User: What is the target?

Expert: It is the Mu-like prophage protein gp16 from Rhodobacterales, possibly just one domain of it.

User: The binder is a nanobody, and both chains are numbered sequentially.

Target: MTISTNQLKLLWTAKTKVRLKDDDFRVALIHLTGCTSTKELDTDGFDVMMGLMEWMGFNPVSAHGPNYGDRPGMASFRQIEFIRTLWHEYTGGKAGEDELNKWLLSKWKLSSLRFLRADKAGKVITALKVMKSRAA

Starting nanobody: QVQLVESGGGLVQPGGSLRLSCAASGFTFSSAQMNWYRQVPGQGLEWVTSIYSNGNIYYADSVKGRFTVSRDNPKSTVSLQMNSLKPEDTGVYYCMALVRERRSKTHWGQGTQVTVSS

Here is the predicted structure of the unmutated complex.
Amino acid sequence: MTISTNQLKLLWTAKTKVRLKDDDFRVALIHLTGCTSTKELDTDGFDVMMGLMEWMGFNPVSAHGPNYGDRPGMASFRQIEFIRTLWHEYTGGKAGEDELNKWLLSKWKLSSLRFLRADKAGKVITALKVMKSRAA
Amino acid sequence: QVQLVESGGGLVQPGGSLRLSCAASGFTFSSAQMNWYRQVPGQGLEWVTSIYSNGNIYYADSVKGRFTVSRDNPKSTVSLQMNSLKPEDTGVYYCMALVRERRSKTHWGQGTQVTVSS
């Protein structure tokens, strides 16, 4: 029993939002579900693929993957990890991702790190370094 | 509660070798499909290899002949022997378990950094 049109649309929306390349998506589809096309998916295979999307950061409220994947024009894995490290050091571990997102929205008009473009990543890192050094 | 802990990453020169290990707990390891993925700078998330509960093994074309995956069901451990390493193998390597019980679920480790550089 194949998944509905609405489930297909949700999966494609998630894939687009996490910026997973078509080839990588197809490889994951084959090896995690045994399907060569999303039209072949049953509910179990759909849940597996949505689990991957959620790990990569599809859930905008609570769950973000450790690095959001490496995406053209966006902040790299290394930059994302470094920003989180600086935030942890600046806040002494007392503020988490929710507080970081509030700061990003306030100062950079970004809802989360997954939307940080490469050309701004260096500026955010520099700002956090200055903030951390002055808080010491 | 499921835990996957990767280890064995590090800095190595081109042509070198590393052995990654993933220690698993909180699920029936022998019935899970175990997978290695990597997050490669500039390339995004890439599948590396899968080892199924029945022992079947599949590799990405880019690693065939250089990488060997294995599992030790009694120790709940999956390993990835990486030989003839290249700079393009640089990335964060993730262990992932696909557990097929009543509903299939994926579980991911924290990742271990592999850097191949002169």
């Amino acid at each position: 029993m194949t998944i509905s049109t609405n489930q297909l649309k949700l999966l494609w929306t998630a894939k687009t939002k996490v910026r997973l390349k078509d080839d990588d998506f197809r490889v994951a589809l084959i090896h995690l579900t045994g399907c060569t096309s999303t039209k072949e998916l049953d509910t179990d295979g759909f849940d597996v693929m949505m689990g991957l999307m959620e790990w990569m950061g599809f859930n905008p409220v609570s769950a973000h993957g450790p690095n959001y994947g490496d995406r053209p024009g966006m902040a790299s894995f290394r930059q994302i990890e470094f920003i989180r490290t600086l935030w942890h050091e600046y806040t002494g571990g007392k503020a988490g991702e929710d507080e970081l997102n509030k700061w990003l929205l306030s100062k950079w008009k970004l809802s989360s790190l997954r939307f940080l473009r490469a050309d701004k990543a260096g500026k955010v890192i520099t700002a956090l370094k200055v903030m951390k050094s002055r808080a010491a | 509660q499921v835990q996957l802990v990767e280890s064995g990453g590090g800095l190595v020169q081109p042509g070198g070798s590393l052995r990654l290990s993933c220690a698993a707990s909180g699920f029936t390891f022998s019935s899970a499909q175990m997978n290695w993925y990597r997050q490669v700078p500039g390339q995004g998330l890439e599948w590396v290899t899968s080892i199924y509960s029945n022992g079947n093994i599949y590799y990405a074309d880019s690693v065939k002949g250089r990488f060997t995956v294995s599992r030790d069901n009694p120790k709940s451990t999956v390993s990835l022997q990486m030989n003839s390493l290249k700079p393009e193998d640089t990335g964060v390597y993730y262990c992932m378990a696909l557990v097929r019980e009543r509903r299939s679920k994926t579980h991911w480790g924290q990742g271990t950094q592999v850097t191949v550089s002169s």

Where is the site?

Expert: It is a mostly helical surface, with target His31 and Leu32, the nonpolar Val48, Leu52 and Trp55, and the acidic Asp44 and Asp47. All structures and binding effects here are computed, not measured.

User: Would I regret ordering p.Met96Trp?

Expert: Probably; predicted binding gets worse. Met96 in the binder's CDR3 rests against target Leu32, and the mutant has no reliable pose. A rigid indole may not fit where flexible methionine does.

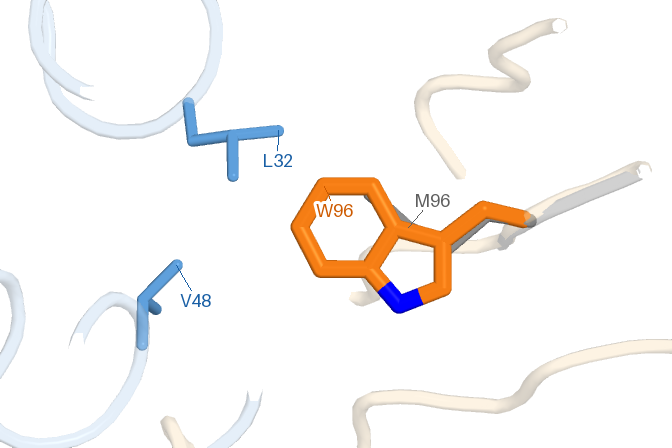
Binder p.Met96Trp near target Leu32 and Val48, with the old side chain gray, the new one orange and target residues blue. Here and below, any dashes link polar atoms that lie close in one sampled model; the text counts only contacts that most of the models share.

User: Imagine a mutant differing only by p.Tyr58Phe/p.Leu98Ile. How does its affinity compare?

Expert: Predicted affinity is much higher, making this the parent sequence. Binder position 58, in CDR2, still lies against target His31, and position 98 against Leu32 and Val48. The pose shifts, bringing binder Tyr37, Ser104 and Thr106 against target Leu32, Asp44 and Val48, respectively. Closer fit may explain the gain, but this mutant cannot separate the substitutions.

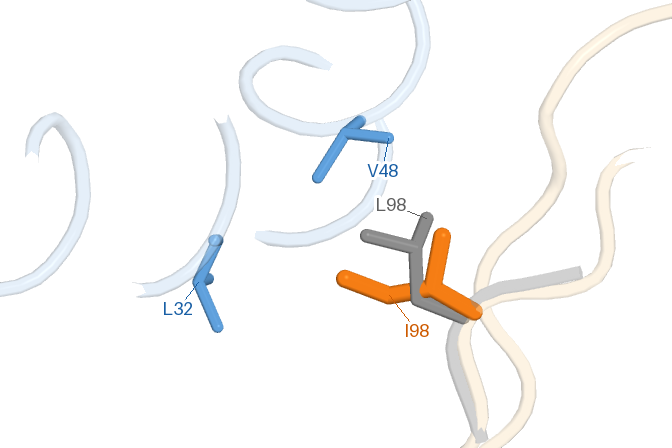
Binder p.Leu98Ile beside target Leu32 and Val48.

User: Would you keep or drop p.Ser50Lys/p.Phe58Lys?

Expert: Drop it; predicted binding suffers badly, with no dependable pose. In the parent sequence, Ser50 grazes target His31 and Phe58 leans on it. Two lysines may suit that ring poorly, one of them replacing an aromatic partner.

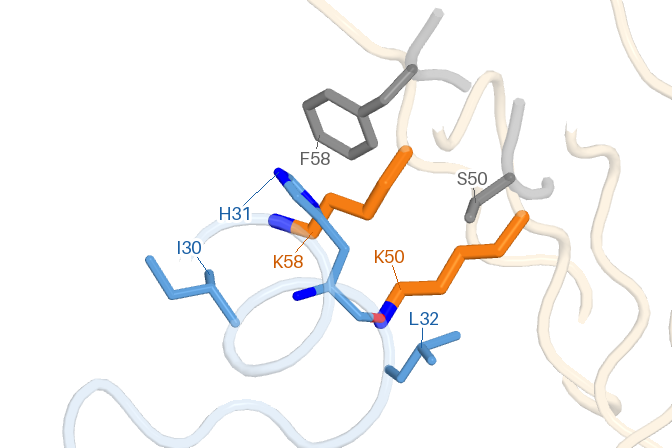
Binder p.Ser50Lys/p.Phe58Lys near target Ile30, His31 and Leu32.

User: Summarise the consequence of p.Asn35Phe/p.Ile98Val.

Expert: Sharply reduced predicted binding, and an uncertain pose. Asn35 in the binder's CDR1 only brushes target Leu32. Phenylalanine could crowd that spot, while valine shortens the side chain covering target Leu32 and Val48.

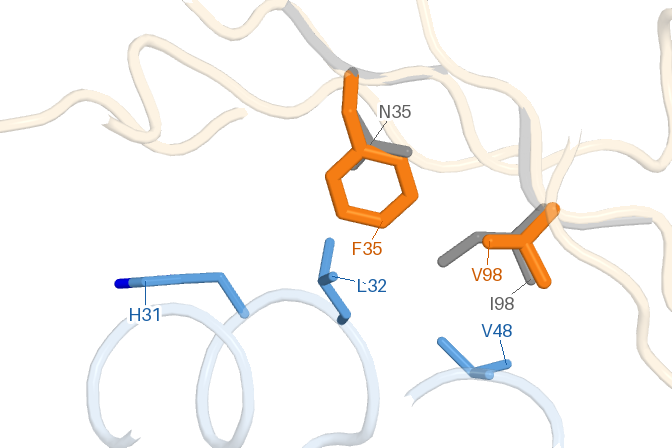
Binder p.Asn35Phe/p.Ile98Val near target His31, Leu32 and Val48.

User: Is p.Gln33Asp/p.Arg103Ser a stronger or weaker candidate?

Expert: Much weaker, the model suggests, and no pose is convincing. Binder Gln33 hydrogen-bonds to the target's His31 backbone, and Arg103 forms a salt bridge with target Asp47. Aspartate lacks glutamine's donor group and serine lacks arginine's charge, so either could be responsible.

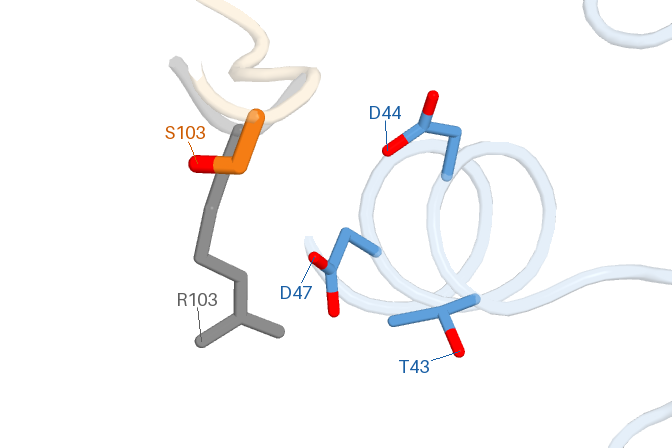
Binder p.Arg103Ser near target Thr43, Asp44 and Asp47.

User: Would I regret p.Ser50Asp/p.Ile98Leu/p.Thr106Pro?

Expert: Probably; predicted binding gets far worse, without a trustworthy pose. The mutant adds charge near target His31, reshapes the contact with target Leu32, and puts proline where binder Thr106 meets target Val48. Proline might distort CDR3, but the effects are entangled.

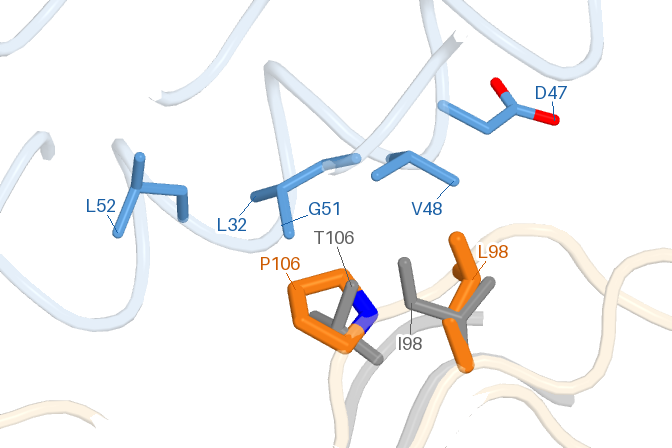
Binder p.Ile98Leu/p.Thr106Pro near target Leu32, Asp47, Val48, Gly51 and Leu52.

User: Imagine only p.Thr106Leu differs. How does affinity compare?

Expert: Predicted affinity is higher, and this becomes the parent sequence. Threonine packs against target Val48 alone, whereas leucine also reaches Gly51 and Leu52. Covering more nonpolar surface apparently outweighs the lost packing between binder Ser104 and target Asp44.

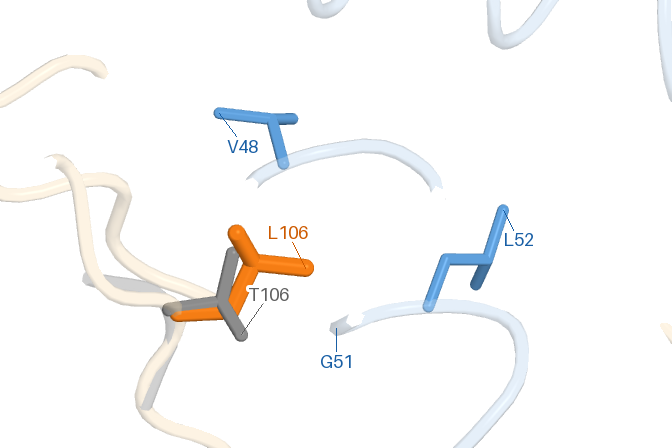
Binder p.Thr106Leu beside target Val48, Gly51 and Leu52.

User: Keep or drop p.Ile98His/p.Ser104Gly/p.Leu106Val?

Expert: Drop it; computed binding falls steeply and the pose is unresolved. Binder Ile98 and Leu106 both cover target Val48, which Ser104 only skims. Polar histidine and shorter valine may weaken that cover, and glycine may loosen the loop.

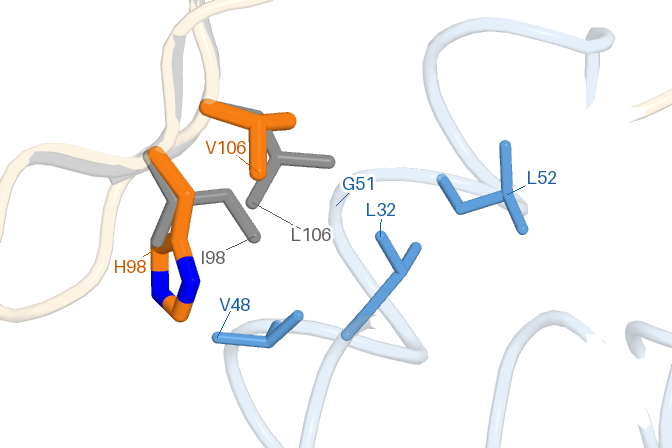
Binder p.Ile98His/p.Leu106Val near target Leu32, Val48, Gly51 and Leu52.

User: Summarise the consequence of p.Gln33Arg/p.Ser50Asn/p.Ser104Leu.

Expert: Enhanced predicted binding, so all three enter the parent sequence. Binder Arg33 hydrogen-bonds to the target backbone at Leu32 as well as His31. Leu104 settles against target Asp44 and Val48, which serine hardly reaches, while contact from Asn50 stays marginal.

The pose shifts: binder Arg103 now also packs against target Asp47, while binder Tyr52 and Arg100 lose their hydrogen bonds to the target backbone. The longer side chains at 33 and 104 plausibly help, though neither is tested alone.

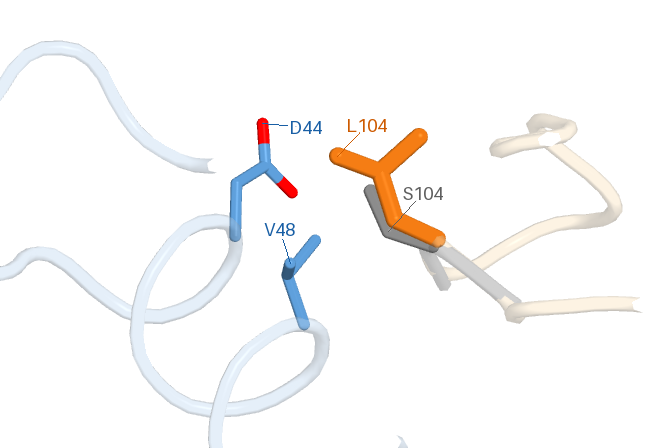
Binder p.Ser104Leu beside target Asp44 and Val48.

User: Is p.Arg33Pro/p.Asn50Ser stronger or weaker?

Expert: Far weaker by prediction, with no credible pose. Proline cannot donate arginine's hydrogen bonds to the target's His31 and Leu32 backbone. That seems the likelier cause, since earlier parent sequences tolerate Ser50.

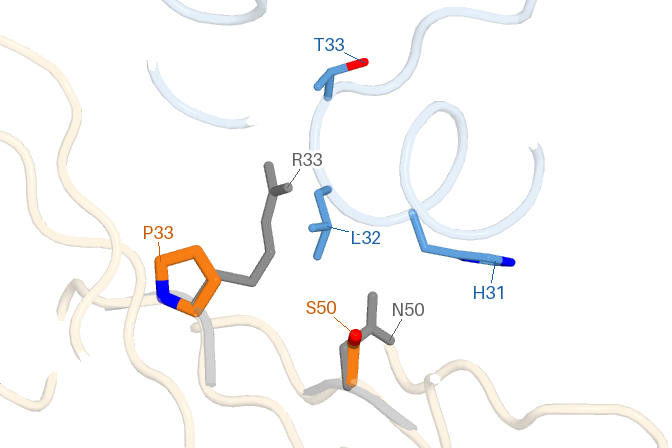
Binder p.Arg33Pro/p.Asn50Ser near target His31, Leu32 and Thr33.

User: Would I regret p.Asn35Asp/p.Arg103Lys?

Expert: Probably; predicted binding is much worse. Binder Lys103 still lies against target Asp47 but loses the salt bridge, and Asp35, like asparagine, scarcely meets target Leu32. In the shifted pose, binder Phe58 loses its packing on target His31, and Met96 and Ile98 lose theirs on Leu32. Either the missing guanidinium or a charge near nonpolar Leu32 could be the cause.

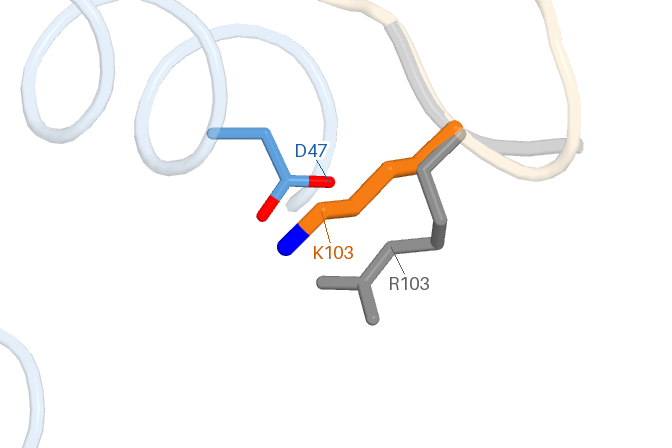
Binder p.Arg103Lys beside target Asp47.

User: Imagine p.Met96Ser/p.Arg103Lys. How does affinity compare?

Expert: Expected affinity is far lower, and the pose is unreliable. Small, polar serine is unlikely to replace methionine against target Leu32, and lysine may again miss the salt bridge to target Asp47.

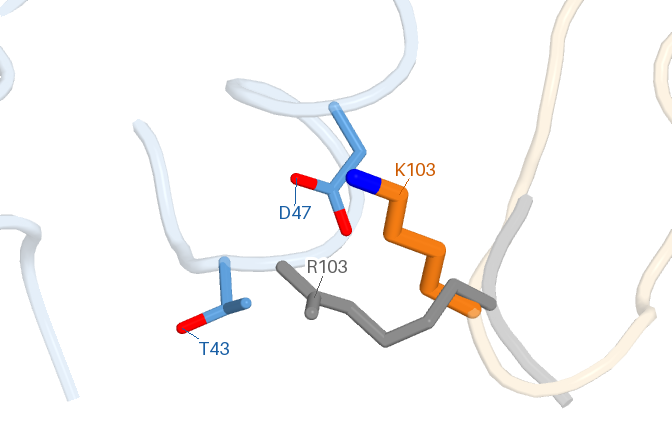
Binder p.Arg103Lys near target Thr43 and Asp47.

User: Keep or drop p.Asn50Asp/p.Tyr52Asp/p.Arg100Lys?

Expert: Drop it; modelled binding suffers greatly, with no settled pose. In the parent sequence, Asn50 and Tyr52 graze target His31, while Arg100 now forms a salt bridge with target Asp44. Two adjacent carboxylates may be unwelcome, or lysine may pair less well.

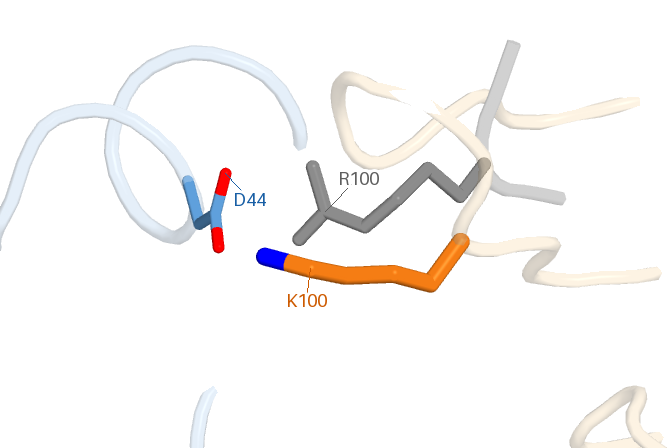
Binder p.Arg100Lys near target Asp44.

User: Summarise the consequence of p.Ile98Leu.

Expert: Greatly reduced predicted binding. Leucine keeps the contact with target Val48 but loses Leu32. Binder Tyr37 and Met96 also lose their packing on target Leu32, and Arg103 its packing on Asp47. The isomers are equal in size, so shape seems decisive, which suggests isoleucine contributes to the earlier gain from p.Tyr58Phe/p.Leu98Ile.

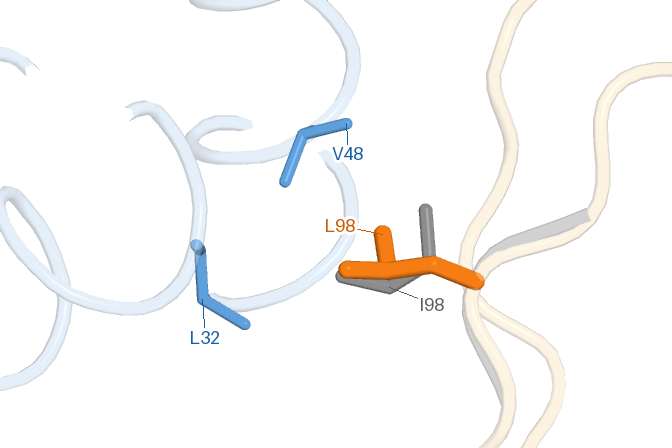
Binder p.Ile98Leu beside target Leu32 and Val48.

User: Is p.Ile98Val stronger or weaker?

Expert: Much weaker, the prediction indicates, with no secure pose. Valine shares isoleucine's beta branch but is one carbon shorter. Spanning target Leu32 and Val48 here seems to need both the branching and the reach.

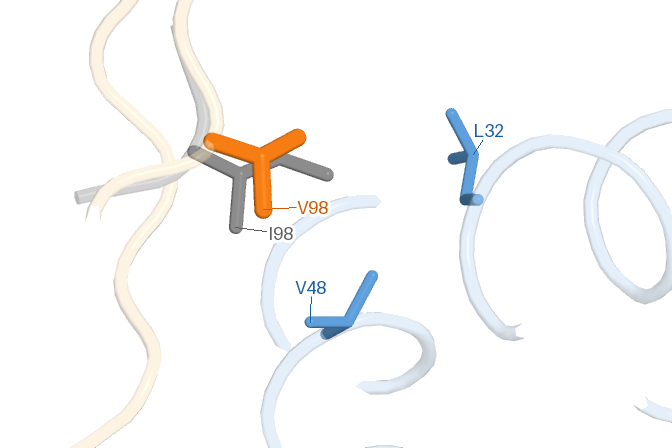
Binder p.Ile98Val near target Leu32 and Val48.

User: Which design is best overall?

Expert: The one carrying p.Gln33Arg/p.Ser50Asn/p.Tyr58Phe/p.Leu98Ile/p.Ser104Leu/p.Thr106Leu. It is predicted to bind far better than the starting nanobody, with a confidently modelled interface.

Its sequence: QVQLVESGGGLVQPGGSLRLSCAASGFTFSSARMNWYRQVPGQGLEWVTNIYSNGNIFYADSVKGRFTVSRDNPKSTVSLQMNSLKPEDTGVYYCMAIVRERRLKLHWGQGTQVTVSS

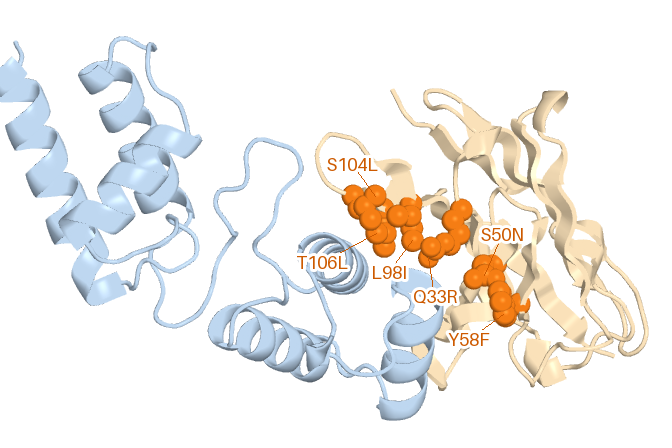
The whole final complex, with the target pale blue, the binder pale orange and side chains that differ from the start as orange spheres.

User: What does this target want from a binder?

Expert: The predictions favor closely fitted nonpolar side chains over target Leu32, Val48 and Leu52. Single substitutions support binder Ile98 over leucine or valine, Leu106 over threonine, and Met96 over tryptophan. Binder Tyr37 and Leu104 extend that cover. Binder Trp47 and Phe58 lie against target His31, while framework Leu45, Tyr94 and Trp108 meet target Trp55.

Among polar contacts, they favor a long donor such as binder Arg33 for the target's His31 and Leu32 backbone, and arginines at binder positions 100 and 103 for target Asp44 and Asp47. They disfavor added charge at binder positions 35, 50, 52 and 58, proline at 33 or 106, and lysine in place of those CDR3 arginines. These polar preferences and cautions are less certain, because they come from combined substitutions.